# Nanobody mutations at a site on a bacterial CRISPR type III-associated protein

The site on this bacterial CRISPR type III-associated protein domain-containing protein mixes leucine, methionine and aromatic side chains with lysine, arginine and glutamate, spread over helices, strands and loops. A binder had to cover the nonpolar surface without stranding the neighbouring charges away from water or a partner. All structures and binding outcomes described here were computed, not measured.

Target sequence: MAKAKLTFEFLGYWHMGSGAGEGANLDAIVIKTKAGLPFIPGRTVKGIVRESVFSMEELGISGEESGEKLAAEGTTDKLFGKGSPDNSRFDTTFGELMFTSATLGYYMERWAGEPDNEEKRELLYQQVASTKIDNRGLADDKSLRRIEVTVPLKLTAYAESRSEGSDWISVLKAAAPLIRHIGSHRHRGLGRVLVNVEEVS

Starting nanobody (VHH) sequence: QVQLQESGGGLVQPGGSLRLSCAASGSVSKILAMGWYRQVPGKERELVATIRLIGKTKFADSARGRFTISRGNAKNTVYLQMNNLKPEDTAVYYCWSVSLNTGLDDTWGQGTQVTVSS

Computed backbone of the complex, before any changes:
Amino acid sequence: MAKAKLTFEFLGYWHMGSGAGEGANLDAIVIKTKAGLPFIPGRTVKGIVRESVFSMEELGISGEESGEKLAAEGTTDKLFGKGSPDNSRFDTTFGELMFTSATLGYYMERWAGEPDNEEKRELLYQQVASTKIDNRGLADDKSLRRIEVTVPLKLTAYAESRSEGSDWISVLKAAAPLIRHIGSHRHRGLGRVLVNVEEVS
Amino acid sequence: QVQLQESGGGLVQPGGSLRLSCAASGSVSKILAMGWYRQVPGKERELVATIRLIGKTKFADSARGRFTISRGNAKNTVYLQMNNLKPEDTAVYYCWSVSLNTGLDDTWGQGTQVTVSS
Repeated sequence: MAKAKLTFEFLGYWHMGSGAGEGANLDAIVIKTKAGLPFIPGRTVKGIVRESVFSMEELGISGEESGEKLAAEGTTDKLFGKGSPDNSRFDTTFGELMFTSATLGYYMERWAGEPDNEEKRELLYQQVASTKIDNRGLADDKSLRRIEVTVPLKLTAYAESRSEGSDWISVLKAAAPLIRHIGSHRHRGLGRVLVNVEEVS
Repeated sequence: QVQLQESGGGLVQPGGSLRLSCAASGSVSKILAMGWYRQVPGKERELVATIRLIGKTKFADSARGRFTISRGNAKNTVYLQMNNLKPEDTAVYYCWSVSLNTGLDDTWGQGTQVTVSS
């Protein structure tokens, strides 16, 4: 059964908030693993990738020498599922793809869990004034809210299909370059990323 | 495996200045912070100053206001400018770095002696 490895290489500082809407104001904090490491939750990885595949589907991008579309109509729903708040029970479908969280890996997680390393793992984070993030100049320095950001680094996630015989890895490879920013405050310069997909197995 | 090479230590009179340099080589792309620690014989190594990838600095109280820390253009060289030196600043100064590998790994230089004496 085919697996894909997704790498998320952050080129700048980034902020993955703790929940929906990122509504933190006093010292907005990034989401962390139990051992205090940065990560992207698997549901968020899936959503980010889904959005890139949907964009490719809408644009009608052809990915092959034959000119055939890699993301024909319906590809996004097939791979990622279809569910919405206005769905009745008839419209819910389950997607073929399953994603892990994007993490620094098992050994780094074990290292971070050791008490002697608590001060060192704080080097992965910095607080910046939220007004520096708004490049339109609308906020006064007196707002003084701070946001926690994570250093540039590389995270790894994995994807698998519930179904066999689909060419989903080629779809993800073609869509990955459309992912340019991850996390909050993207229009203010945070979250620049390079995403790569490679087959594993 | 980062290697660190210090330079710039020596003998200086009280009130004088020295500039320490540290060049990193090897796997420098994973360095998150660099800095300086110092050690007086018989005492534990203590923080002097650190600088992070984006330039945020941290200083020990004894160094604040007298010392500055900066990075070279390539981010793999760090400088410690020490002004108004006092006899209490006499120590071996070690360059320090931390890198993101399978954990956050410390690397230490060989040390350079700074002696503040008439």

Residues were numbered sequentially along each chain, without an antibody numbering scheme. Every mutation was in the nanobody, and each mutant was built on and compared with the best design so far, initially the starting sequence.

## L32->H

L32, in CDR1, rested against V151 in a target loop. Histidine here was predicted to impair binding, and the mutant could not be placed reliably on the target. A polar ring was probably a poorer partner for valine than leucine had been.

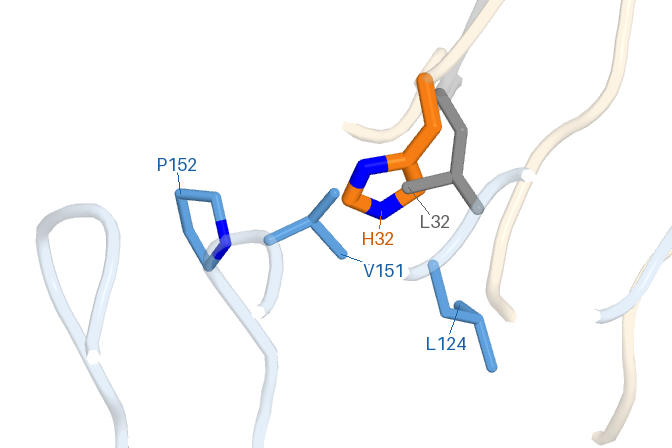
Nanobody L32->H near target L124, V151 and P152, with the old side chain gray, the new one orange and target residues blue. Here and below, any dashes link polar atoms that lie close in one sampled model; the description keeps to bonds found in a majority of the models.

## I54->V

In CDR2, I54 lay against the target's loop residue Y13. Shortening it to valine left predicted binding essentially unchanged, so isoleucine stayed. V54 touched target Y13 and Q126 and made a backbone hydrogen bond to Y13, while nanobody L104 picked up target L123. These added contacts brought no clear benefit.

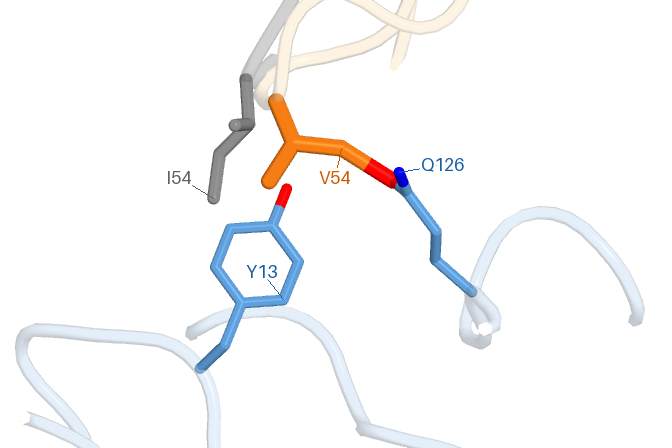
I54->V beside target Y13 and Q126.

## L104->E

L104 of CDR3 nestled among the target's helical residues M108, W111, K120 and L124. The glutamate mutant came out far behind in the prediction, with no dependable bound structure. Despite the nearby lysine, this patch was mostly nonpolar, and burying a carboxylate in it would likely be costly.

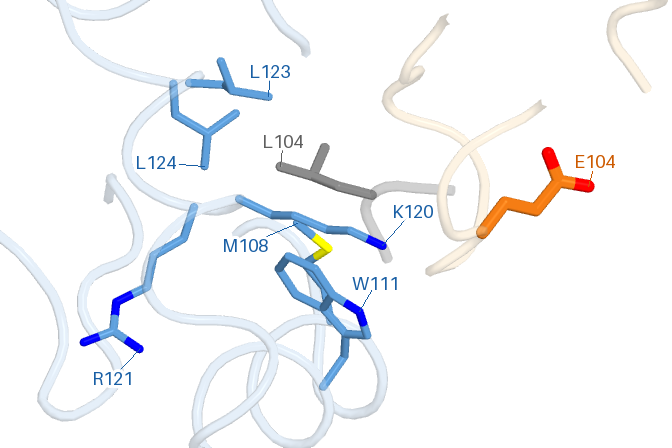
L104->E, overlaid on the earlier design's pose, among target M108, W111, K120 and L124.

## D106->I

D106, also in CDR3, formed a salt bridge with target K120. Isoleucine was predicted to impair binding severely, and the position of the nanobody became uncertain. A hydrocarbon side chain could not pair with the lysine's charge, which was the likely cause.

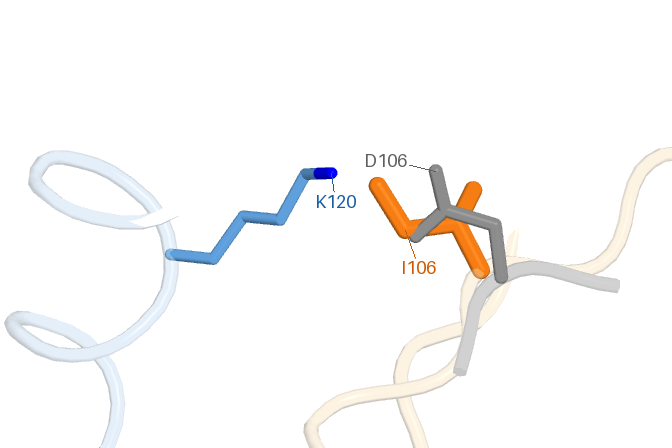
D106->I next to target K120.

## D106->Y

Tyrosine was the next replacement for the aspartate paired with target K120. This mutant also fell far behind in the prediction and yielded no trustworthy complex. Tyrosine can hydrogen-bond and offer its ring to a cation, but neither apparently substituted for a compact, negatively charged group.

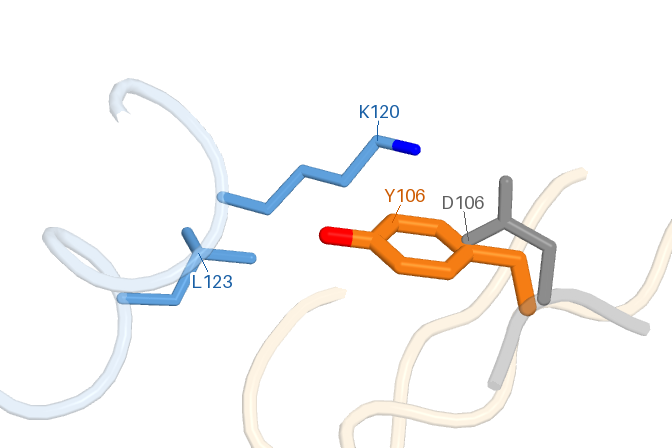
D106->Y near target K120 and L123.

## V98->P

V98, at the base of CDR3, contacted L123 on a target helix. With proline there, predicted binding dropped sharply and no convincing arrangement emerged. Proline lacks a backbone NH and restricts the chain's geometry, so it may have distorted the start of the loop.

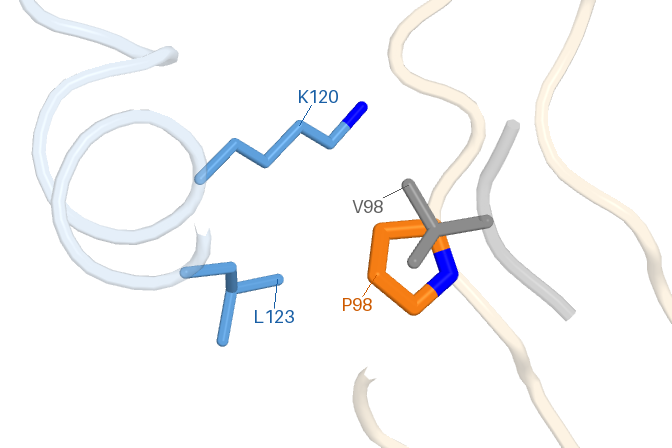
V98->P near target K120 and L123.

## K56->R + L100->W

K56 in CDR2 leaned on the target's strand residue Q126, and L100 in CDR3 sat against target M108, L124 and L153. Together, the mutations were predicted to impair binding, and the complex was poorly defined. Arginine preserved the charge, whereas tryptophan added considerable bulk at a site already occupied by leucine. Crowding was therefore plausible, although neither mutation was tested alone.

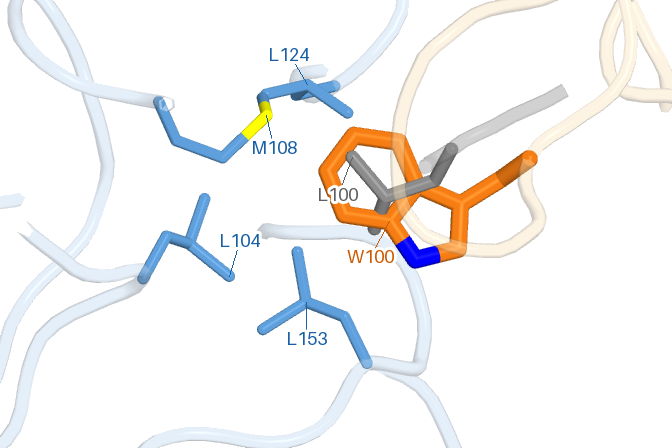
L100->W among target M108, L124 and L153.

## T102->Y + D106->W

T102 in CDR3 only grazed target Y107, M108 and W111, while D106 held the salt bridge to target K120. The doubly aromatic mutant came out well behind in the prediction, a large setback that left no reliable pose. Loss of the aspartate could have sufficed, given the single mutants at that position, so the effect of the new tyrosine remained unknown.

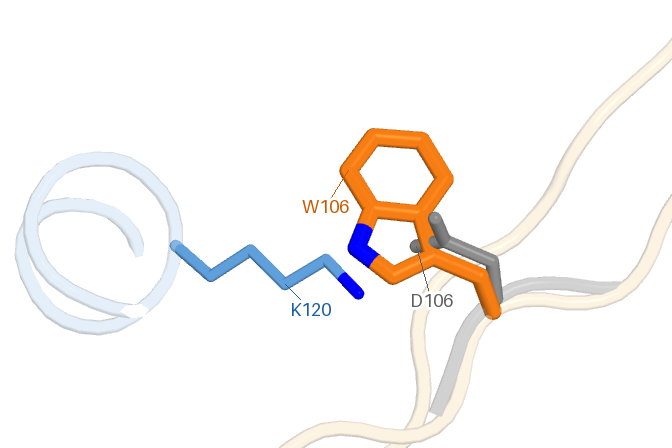
D106->W, overlaid on the earlier design's pose, beside target K120.

## V98->T

This mutation exchanged a methyl group of V98, the residue lying on target L123, for a hydroxyl. The prediction was about level with the best design so far, and valine was retained. T98 kept the contact with L123. Set beside the proline result, this suggested that a small branched residue with an ordinary backbone mattered more than strict hydrophobicity.

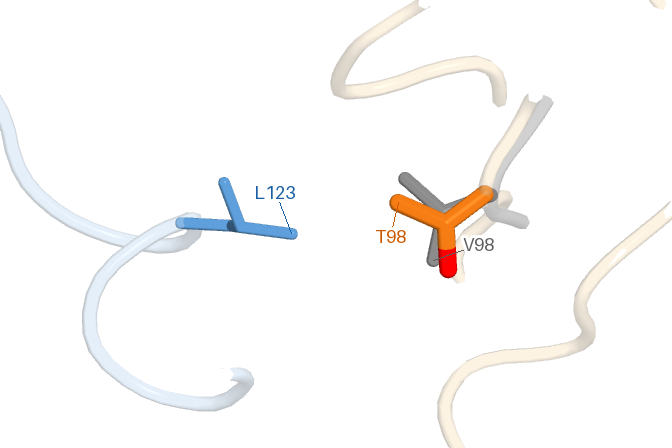
V98->T against target L123.

## I54->L + T102->E

I54 had contacted target Y13, and T102 had skimmed target Y107, M108 and W111. The pair of mutations was predicted to improve binding, and both were carried forward.

L54 reached target Q126 as well as Y13, E102 settled against target Y107, and nanobody L104 gained contact with target L123. Leucine's different branching and glutamate's longer reach may each have improved the fit. Neither could be credited separately, and the Q126 and L123 contacts had also appeared with I54->V to no clear advantage.

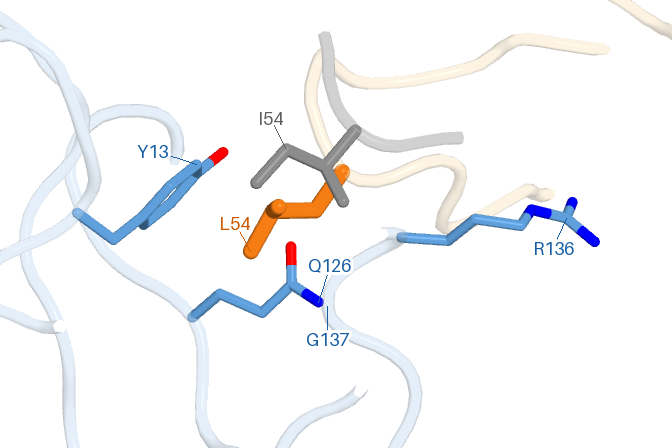
I54->L near target Y13, Q126, R136 and G137.

## N101->Y

N101 in CDR3 made only glancing contact with target M108. Tyrosine made no appreciable difference to predicted binding and was not adopted. Y101 was just as marginal to the interface, so its ring presumably found little surface to cover.

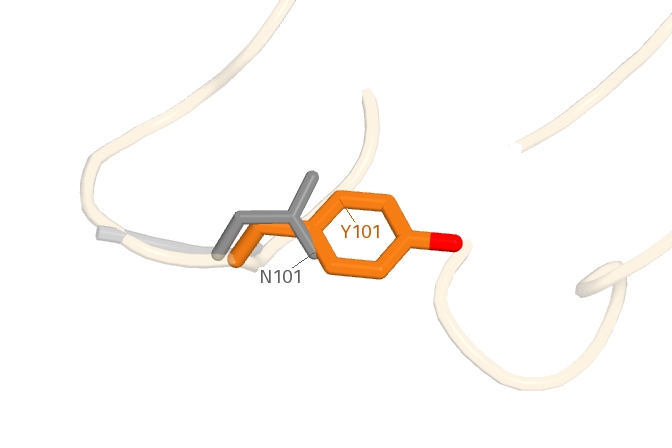
N101->Y, with no target residue close enough to be drawn.

## G103->K + D106->R

G103 in CDR3 brushed target M108 and W111, and D106 was paired with target K120. Introducing two positive charges was predicted to impair binding greatly, with no credible complex. Arginine set a like charge where the lysine's partner had been, and the new lysine would have faced nonpolar residues. Either could have contributed, though every earlier replacement of D106 had also accompanied a large decline.

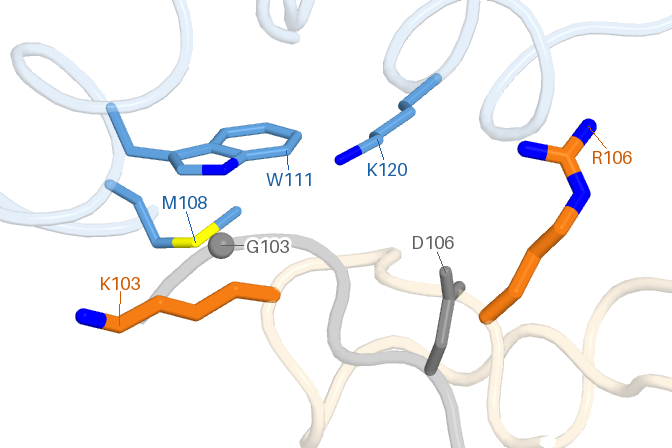
G103->K + D106->R near target M108, W111 and K120.

## L32->W + L53->W

L32 lay on target V151, and L53 in CDR2 lay on target Y13. The double tryptophan mutant trailed by a wide margin in the prediction, and its placement was unresolved. The large rings may not have fitted where the leucines had, but their separate effects could not be distinguished.

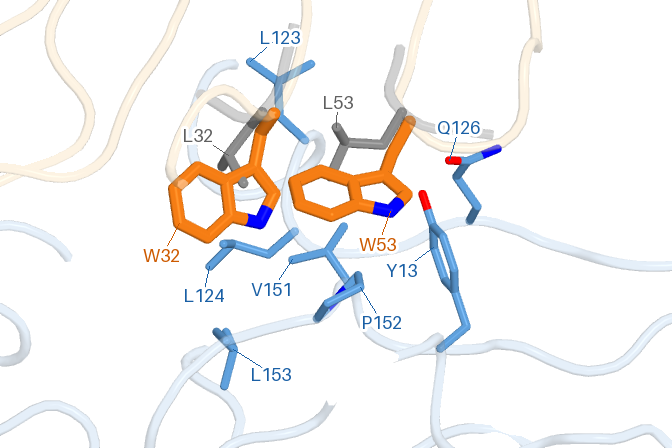
L32->W + L53->W near target Y13, L123, Q126 and V151.

## R52->Y

R52 in CDR2 hydrogen-bonded to the backbone of target L123 and Y125 and also rested against L123. Predicted binding was much poorer with tyrosine, and no secure pose was found. Arginine's long, flexible side chain ends in several hydrogen-bond donors, and a rigid ring with one hydroxyl probably could not reach the same backbone carbonyls.

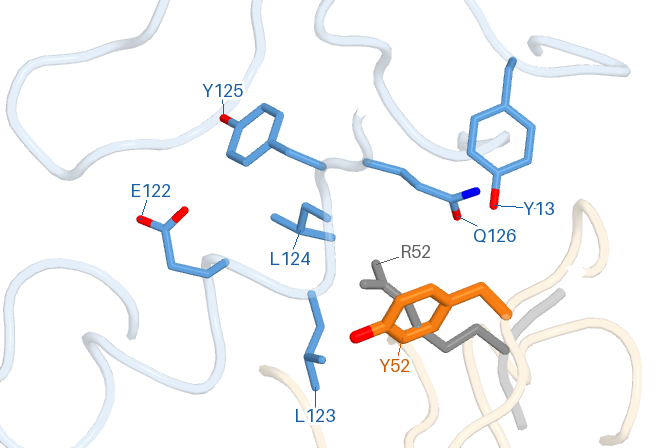
R52->Y beside the target stretch from E122 to Q126.

## G103->L

G103, which had no side chain to offer, had scarcely touched target M108 and W111. The leucine mutant came out ahead in the prediction and became the best design so far. L103 packed against both residues, most likely covering nonpolar surface that glycine had left open.

The rest of the interface also shifted. Nanobody A33 met target L123, nanobody K58 formed a salt bridge with target E119, and one R52 hydrogen bond moved from the backbone of target L123 to that of E122. Nanobody L100 lost contact with target M108, and nanobody L104 with target L123.

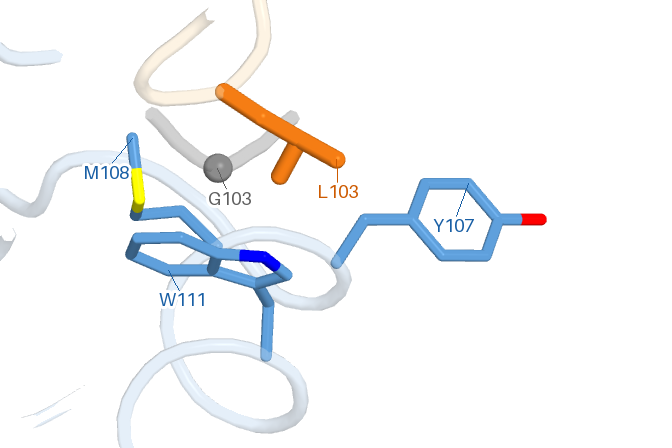
G103->L near target Y107, M108 and W111.

## L53->P

In the best design so far, L53 only just reached target Y13. Proline was predicted to improve binding and was kept. P53 touched Y13 just as lightly, while the neighbouring R52 exchanged its hydrogen bond to the backbone of target E122 for one to L123. Direct contacts did not explain the gain; proline may have held CDR2 in a suitable conformation.

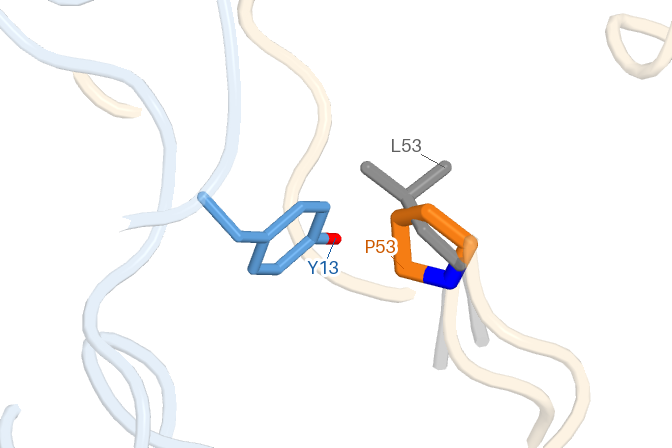
L53->P near target Y13.

## The final design

The best design overall carried L53->P + I54->L + T102->E + G103->L. It came out far ahead of the starting nanobody in predicted binding, and its interface was modelled with confidence.

Final nanobody sequence: QVQLQESGGGLVQPGGSLRLSCAASGSVSKILAMGWYRQVPGKERELVATIRPLGKTKFADSARGRFTISRGNAKNTVYLQMNNLKPEDTAVYYCWSVSLNELLDDTWGQGTQVTVSS

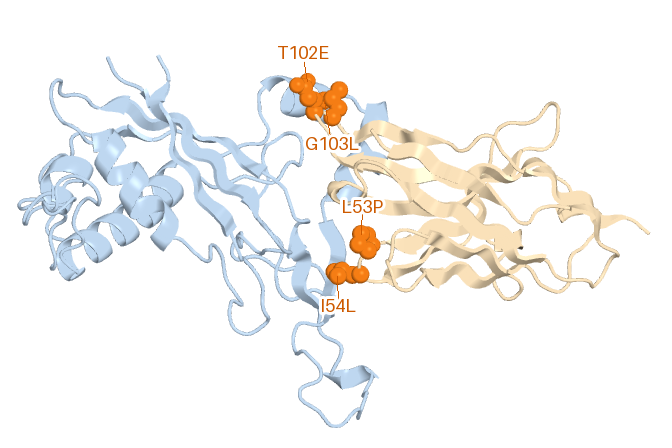
The whole final complex, with the target pale blue, the nanobody pale orange and side chains that differ from the start as orange spheres.

## What the predictions favored at this site

The predictions favored medium-sized aliphatic side chains over the nonpolar surface. In CDR3, L100 covered target L124 and L153, L103 covered target M108 and W111, and L104 lay on target W111, K120 and L124, with a backbone hydrogen bond to K120. Nanobody L32, A33 and V98 gathered around target L123, with L32 also on V151, and nanobody L54 met target Y13 and Q126.

They also favored specific polar partners: aspartate at nanobody position 106 for target K120, and arginine at 52 for the backbone of target L123 and Y125. Nanobody K58 paired with target E119 but was never varied. Proline suited nanobody position 53, and glutamate at 102 was supported only in combination with L54. Threonine at 98, valine at 54 and tyrosine at 101 were tolerated without benefit.

The nanobody changes to avoid, on these predictions, were replacing D106, tyrosine at 52, glutamate at 104, histidine at 32 and proline at 98. Tryptophan at 32, 53 or 100 was also suspect, although it was seen only in double mutants.